# A nanobody on the helical face of a Gordonia stress protein

The surface this nanobody covers is mostly helical: a stretch offering acidic side chains and small alanines, with a greasy patch on a neighboring helix. It belongs to an Asp23/Gls24 family envelope stress response protein from Gordonia, and the sequence may represent just one domain.

Target sequence: MTEPSTSASAGEVADAVTAIPGVTGLYGGVFGEIATYLPGGRVSGVVLSDDSAHIHIVVDLGHDLRAVAAETREVTERLTGTPAVVTVEDISADGDLAAPLPADPVLTEPGTPENRG

Starting nanobody: EVQLVESGGGLVQAGGSLRLFCAASGFTFSSYSMAWLRQAPGKRREWVALILSSGNELYADSVKDRFTISRDNAKNTVSLQMNSLKPEDTAIYFCARWHGGEIDLWGQGTQVTVSS

Computed backbone of the complex, before any changes:
Amino acid sequence: MTEPSTSASAGEVADAVTAIPGVTGLYGGVFGEIATYLPGGRVSGVVLSDDSAHIHIVVDLGHDLRAVAAETREVTERLTGTPAVVTVEDISADGDLAAPLPADPVLTEPGTPENRG
Amino acid sequence: EVQLVESGGGLVQAGGSLRLFCAASGFTFSSYSMAWLRQAPGKRREWVALILSSGNELYADSVKDRFTISRDNAKNTVSLQMNSLKPEDTAIYFCARWHGGEIDLWGQGTQVTVSS
Repeated sequence: MTEPSTSASAGEVADAVTAIPGVTGLYGGVFGEIATYLPGGRVSGVVLSDDSAHIHIVVDLGHDLRAVAAETREVTERLTGTPAVVTVEDISADGDLAAPLPADPVLTEPGTPENRG
Repeated sequence: EVQLVESGGGLVQAGGSLRLFCAASGFTFSSYSMAWLRQAPGKRREWVALILSSGNELYADSVKDRFTISRDNAKNTVSLQMNSLKPEDTAIYFCARWHGGEIDLWGQGTQVTVSS
């Protein structure tokens, strides 16, 4: 397996962080000021520089905030190759953003062909 | 038009191996992060592995060192090699597309059953 580059994009960092159990979202600030701006879009809550990464997360109430923040830091540092600073901006009930399931009609009977919107 | 189709599920004995495939169509596959998630009986869906557009791989702790995610951008496929399977790996496995920090496309799922 080829060694991957350490220059992950802000979008890739956001994808990875939102997969972490307990992360319910990324926080972009009241005016959207906490973001990385890319051609084709904006990545809220992720600010990357040449020598550091800053990640702003929302954490599920049912998870250990310290453990979630530590995992976020470790994942971010692995992807970027730089030190990461993680700020927990808010706590939400019911881990409803990180890896959200589709609006369920499909959760009623997993593997059943019915799909309702 | 835009879809993900999983295959490769089945019944396997504990300690065995299985490889899942996900065929993607209708979009520019190489630009997306792709994931495998699973849903065990009576449990909520959980992520298993993520492969970024760059090829970087991430794994849930419960499958680390046993499962390997990979992608083939020429064939528009994502694979999940599952080794050292345990009964607790029994679940419906879903392929998913990650876009902008969200899952915006799911496959129909493929059943994996691990017998003791």

All structures and binding outcomes here are computed, and none is measured. Residues are numbered sequentially along each chain, without an antibody numbering scheme.

At the start, the binder's CDR2 loop hydrogen-bonds to target Glu12 and rests against Ala16, Val75 and Leu79. Its CDR3 meets target Asp15, Thr18 and Ala19. Each design edits the running best and is compared with it.

## CDR3 beside target Asp15

The G100N variant is predicted to bind more favorably than the starting design. The binder's Gly100 only grazes target Asp15, whereas Asn100 bonds to it through the backbone and leans on target Val43, plausibly anchoring the loop. The binder resettles, its Arg44 reaching target Asp96 and its Trp98 losing a hydrogen bond to the Asp15 backbone. G100N is carried forward.

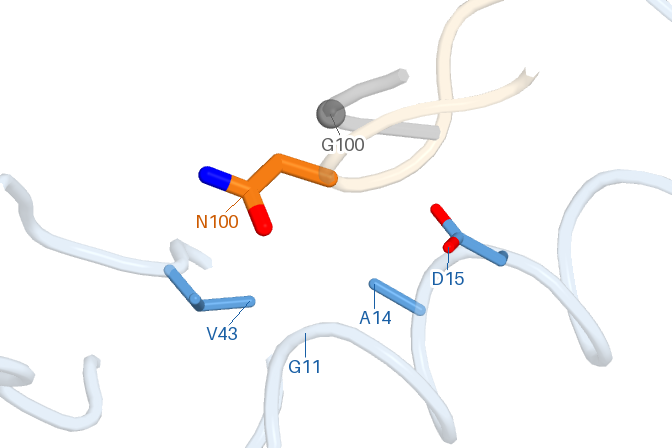
G100N near target Asp15 and Val43, with the old side chain gray, the new one orange and target residues blue. Here and below, any dashes link polar atoms that lie close in one sampled model; the text goes by what most predictions agree on, which may be fewer bonds.

With G101R, predicted binding drops sharply. The binder's Gly101 makes backbone hydrogen bonds to target Asp15 and Thr18, but with arginine no reliable complex emerges. Such a close backbone approach may leave no room for a large side chain.

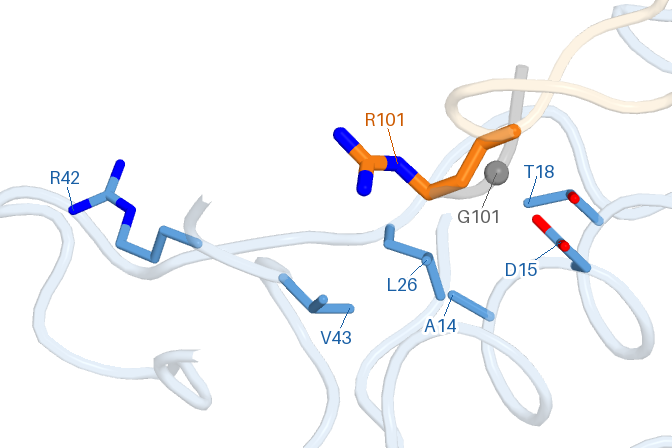
G101R with target Asp15, Thr18 and Val43.

N100L+I103V loosens the modelled grip. Binder Leu100 keeps the backbone bond to target Asp15 but trades Val43 for Ala14, while Val103 gives up isoleucine's faint touch on target Pro100. The binder moves, losing its Arg44 contact with target Asp96 and its Trp98 bond to Thr18. Neither edit can be blamed separately.

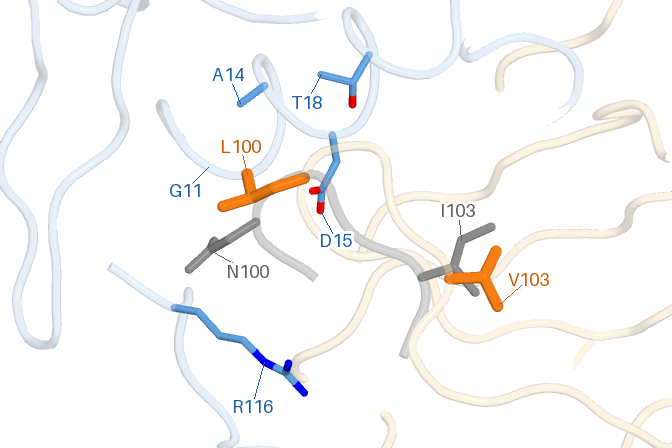
N100L+I103V near target Ala14, Asp15 and Thr18, with the old binder laid onto the new pose.

H99Y is predicted to bind less favorably than the running best. Binder His99 brushes target Asp15, and the larger tyrosine adds only a glancing touch on Gly40. The binder repositions, but the contacts don't explain the decline.

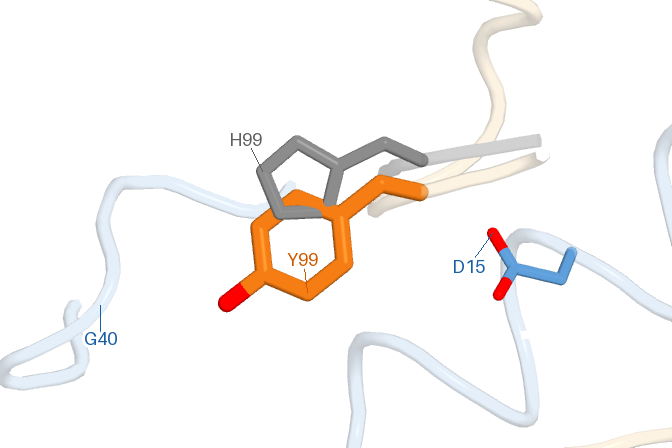
H99Y beside target Asp15 and Gly40.

## CDR2 and CDR3 along the acidic helix

After S54I, computed binding moves downward. Binder Ser54 holds target Glu12 through both backbone and hydroxyl. Isoleucine keeps the backbone bond and, in an adjusted pose, touches target Ala8 and Glu12. Nonpolar contact seems a poor substitute for a hydrogen bond to a carboxylate.

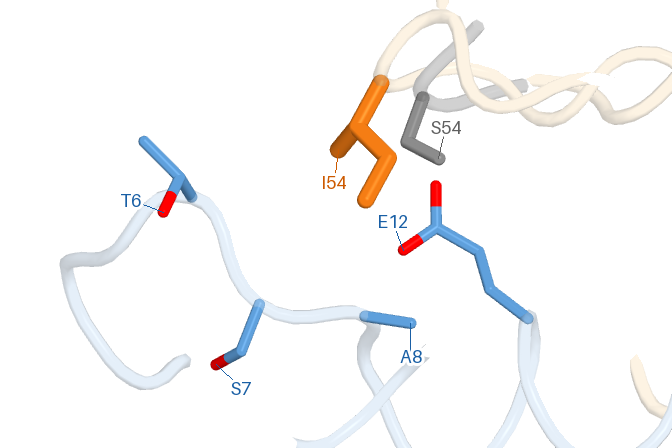
S54I near target Ala8 and Glu12.

G101D+I103F greatly weakens the predicted grip. With no dependable pose, neither binder Gly101's bonds nor Ile103's light contact has a clear replacement. Aspartate would add bulk and negative charge beside target Asp15, though the phenylalanine could also contribute.

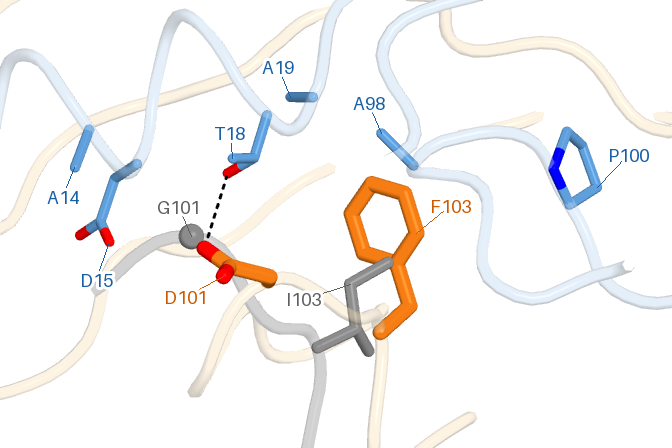
G101D+I103F with target Asp15, Thr18 and Pro100.

The L58T variant is expected to bind far less favorably. Binder Leu58 lies against target Ala16 and Val75, and with threonine the complex becomes uncertain. A shorter, more polar side chain probably cannot cover this hydrophobic patch.

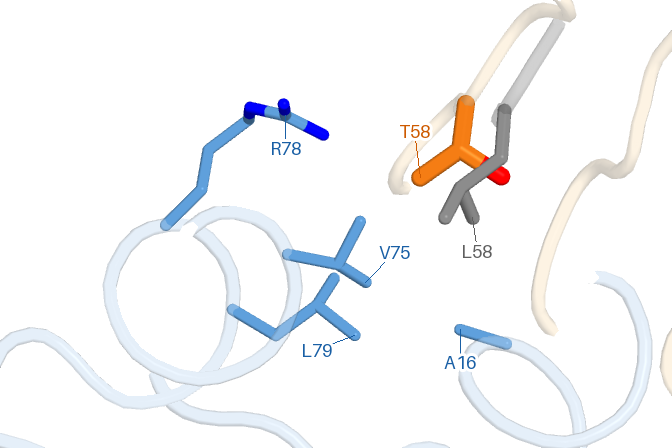
L58T with target Ala16, Val75 and Leu79.

Modelled binding falls steeply after S54D+E57Q, and no convincing pose remains. Binder Glu57 has no lasting target contact to lose, so suspicion falls on Asp54, which replaces a hydrogen-bond donor with a like charge beside target Glu12. The paired edits leave that unproven.

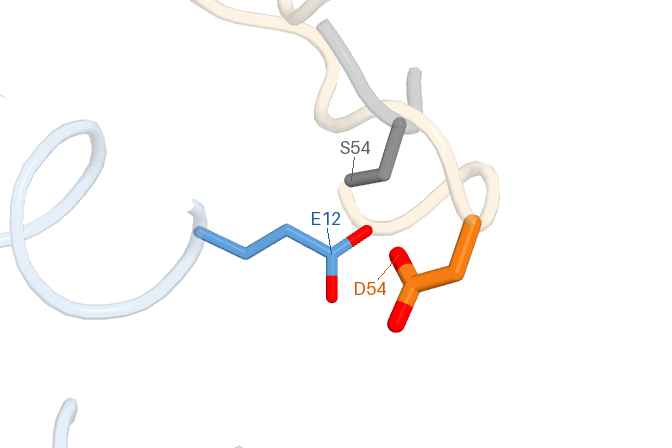
S54D beside target Glu12.

S54N+G101H leaves the computed grip much looser, again without a trustworthy complex. The edits touch the binder's links to target Glu12 and to Asp15 and Thr18 at once. Asparagine can still donate hydrogen bonds, so crowding by histidine is the likelier cause.

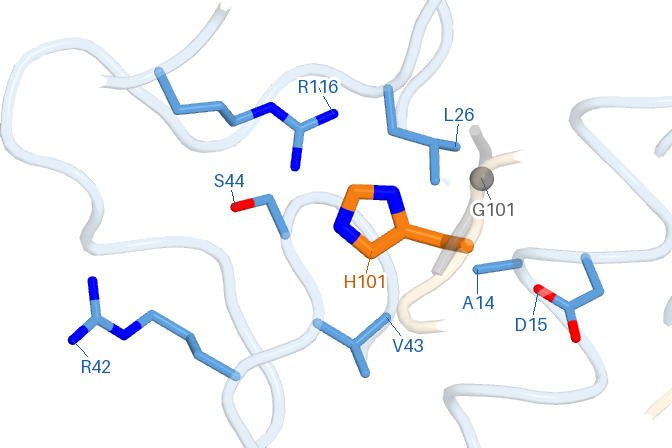
G101H near target Ala14, Asp15 and Val43.

G101Y is predicted to bind far less favorably, and the binder finds no settled placement. Tyrosine now joins arginine as a lone replacement for binder Gly101. Their different chemistry suggests that the bonds to target Asp15 and Thr18 depend on glycine's small size or backbone freedom.

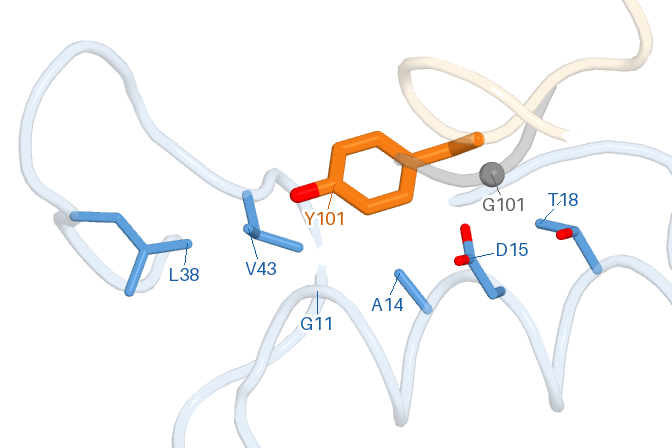
G101Y with target Ala14, Asp15 and Thr18.

With S54N+N100R, predicted binding declines. Binder Asn54 preserves serine's bonds to target Glu12 and adds one to the Thr6 backbone. Binder Arg100 retains the target Asp15 and Val43 contacts and adds Ala14. The binder moves and its Arg44 leaves target Asp96, but the contacts offer no clear cause. Asn54 is at least compatible with a bound pose, which supports suspecting His101 earlier.

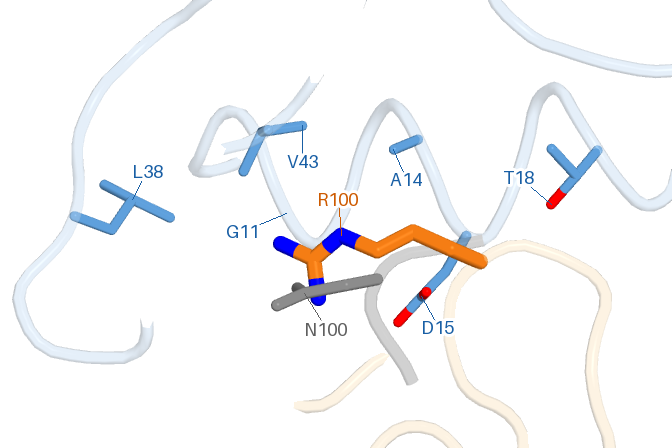
N100R near target Ala14, Asp15 and Val43.

## The middle of the binding face

L52R+W98H drastically loosens the modelled grip, leaving no credible pose. Binder Leu52 normally spans target Glu12 and Leu79, while Trp98 covers Asp15, Thr18 and Ala19. Arginine might pair with Glu12 but would bring charge to a greasy neighbor, and histidine offers a smaller ring. Either could matter.

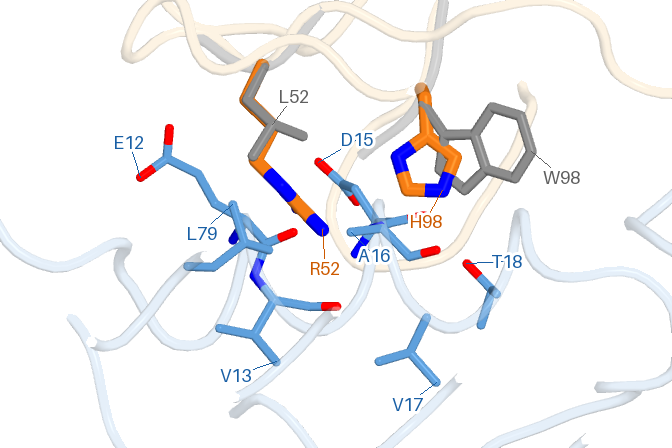
W98H+L52R near target Glu12, Asp15, Thr18 and Leu79, with the variant laid onto the earlier design's pose.

L50M is predicted to bind more favorably than the running best. Binder Leu50 touches target Ala16, whereas methionine lies against Asp15. Its flexible, unbranched chain may let the surfaces fit better, and as the binder adjusts, its Arg45 meets target Pro105. L50M joins G100N in the running best.

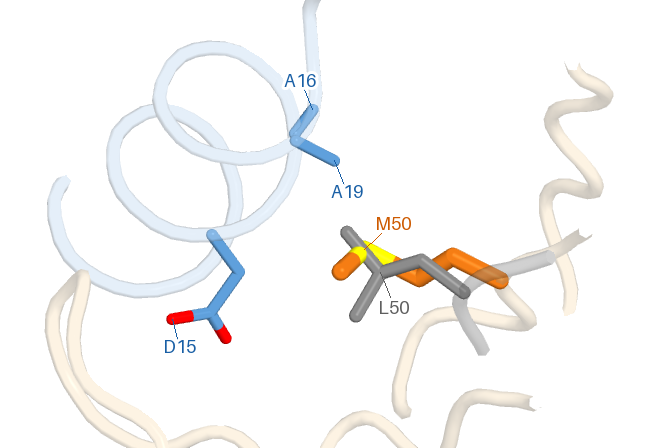
L50M beside target Asp15, Ala16 and Ala19.

Computed binding goes down with W98K. Binder Lys98 keeps tryptophan's hydrogen bond to target Thr18 and gains one to the Asp15 backbone, but no longer rests against Thr18 and Ala19. Binder Leu58 also loses target Val75. The broad ring appears to be worth more than added polar bonding.

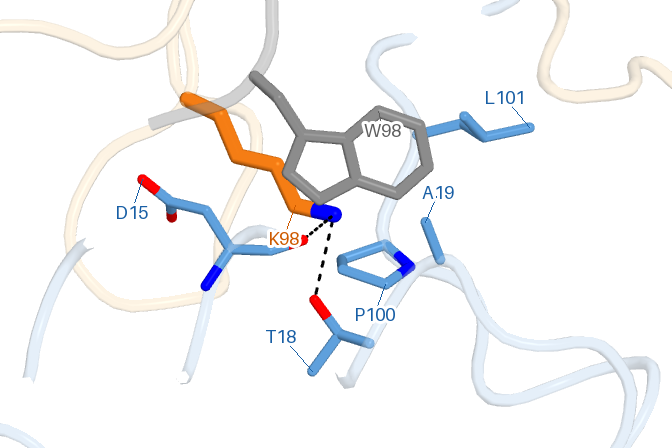
W98K with target Asp15, Thr18 and Ala19.

## Around the CDR2 turn and the base of CDR3

S54P weakens the predicted grip. Proline has neither a hydroxyl nor a backbone NH, so binder residue 54 now touches target Glu12 without bonding to it. Binder Ser53 loses a bond to Glu12 too, and Arg44 and Arg45 lose contacts with target Asp96 and Pro105. This turn seems to need its hydrogen-bond donors.

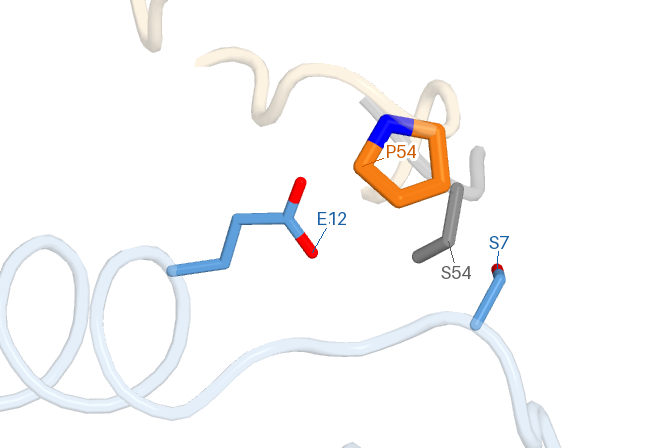
S54P near target Ser7 and Glu12.

The W98K+D104T variant is expected to bind less favorably. Binder Lys98 repeats its exchange of ring contact for polar bonding, and Thr104 skims target Pro105 where aspartate had no steady partner. The binder moves, losing links to target Val75, Gly95 and Pro105 from its Leu58, Arg44 and Arg45. Whatever threonine does, it fails to offset the lysine.

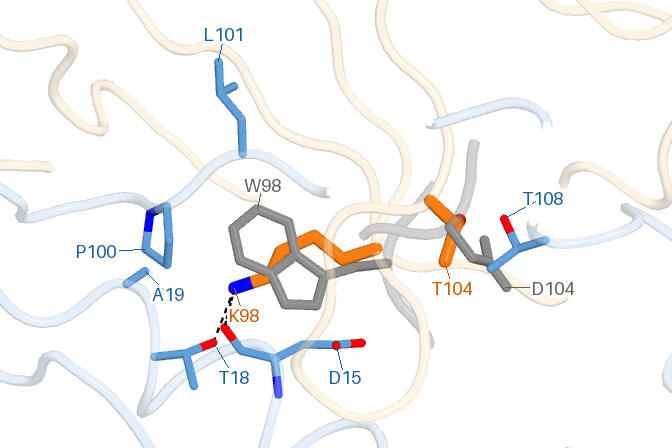
W98K+D104T with target Asp15, Thr18 and Ala19.

Modelled binding slips after W98R+H99N. Like lysine, binder Arg98 bonds to target Thr18 and the Asp15 backbone but leaves Ala19 uncovered. Binder Asn99 still grazes target Asp15, though no longer Gly40, and the framework loses contacts with target Gly95, Asp96 and Pro105 as it repositions. Losing the ring is a plausible cause, but is not isolated here.

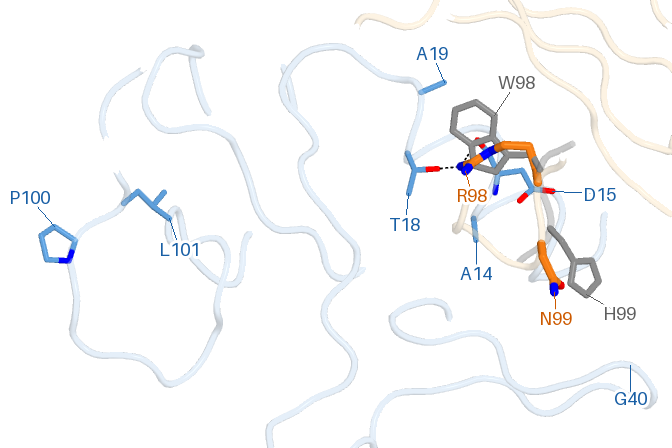
W98R+H99N near target Asp15, Thr18, Ala19 and Gly40.

L52S+W98L loosens the computed grip considerably. Binder Ser52 loses target Leu79 and hardly reaches Glu12, while Leu98 keeps only Asp15. The binder's Met50 loses target Asp15, and its Arg44 loses the bond to Gly95. New framework contacts with target Leu97 and the Thr18 backbone apparently cannot compensate for shrinking both central side chains.

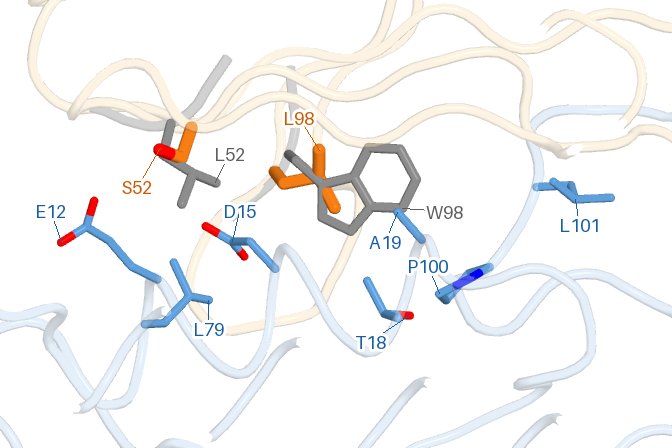
W98L+L52S with target Glu12, Asp15, Ala19 and Leu79.

N56P+D104T is predicted to bind more favorably than the running best. Binder Pro56 keeps asparagine's contact with target Leu79, and Thr104 lightly touches target Ala103 where aspartate had no partner. The binder's Arg45 loses target Pro105, and its Trp98 no longer lies against Thr18, though their hydrogen bond stays. Proline may stiffen the loop and suit its nonpolar neighbor, while threonine removes a charge facing an acidic target. Neither is tested alone, and both are kept.

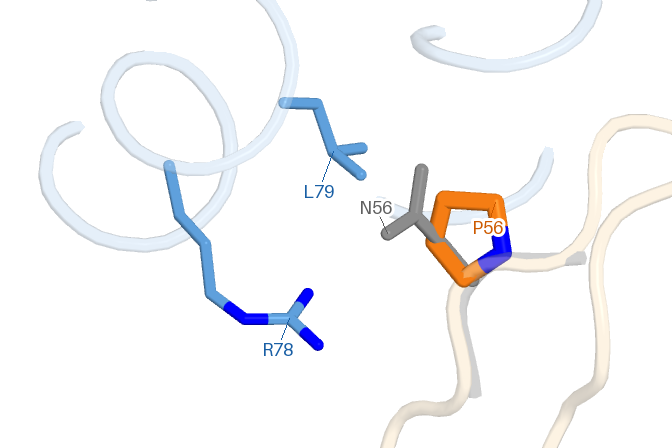
N56P beside target Arg78 and Leu79.

## The assembled interface

The best design overall is G100N+L50M+N56P+D104T. It is predicted to bind far more favorably than the starting nanobody, with a confidently modelled interface.

Final nanobody: EVQLVESGGGLVQAGGSLRLFCAASGFTFSSYSMAWLRQAPGKRREWVAMILSSGPELYADSVKDRFTISRDNAKNTVSLQMNSLKPEDTAIYFCARWHNGEITLWGQGTQVTVSS

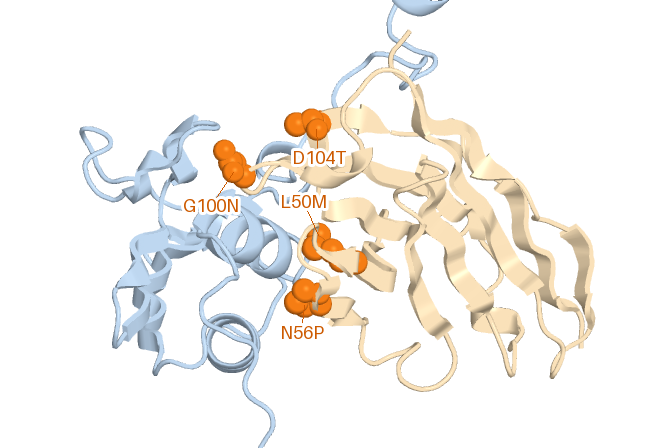
The whole final complex, with the target pale blue, the binder pale orange and side chains that differ from the start as orange spheres.

## What this target wants

The predictions favor hydrogen-bond donors along the acidic helix. Binder Ser53 and Ser54 hold target Glu12, Ser33 and the Asn100 backbone engage Asp15, and the Gly101 backbone reaches Asp15 and Thr18. Asn100 also supplies a side chain against target Val43.

Around those bonds, they favor broad or nonpolar side chains: binder Trp98 over target Asp15 and Ala19, flexible Met50 against Asp15, Leu52 and Pro56 against Leu79, and Leu58 on Ala16 and Val75. The evidence for Pro56 is shared with Thr104.

They disfavor replacing binder Gly101, swapping Trp98 for a smaller or charged residue, and making Leu58 short and polar. Isoleucine and proline at binder position 54 also fare worse in the models. Acid at 54 and polar residues at 52 look risky, though these appear only alongside other edits.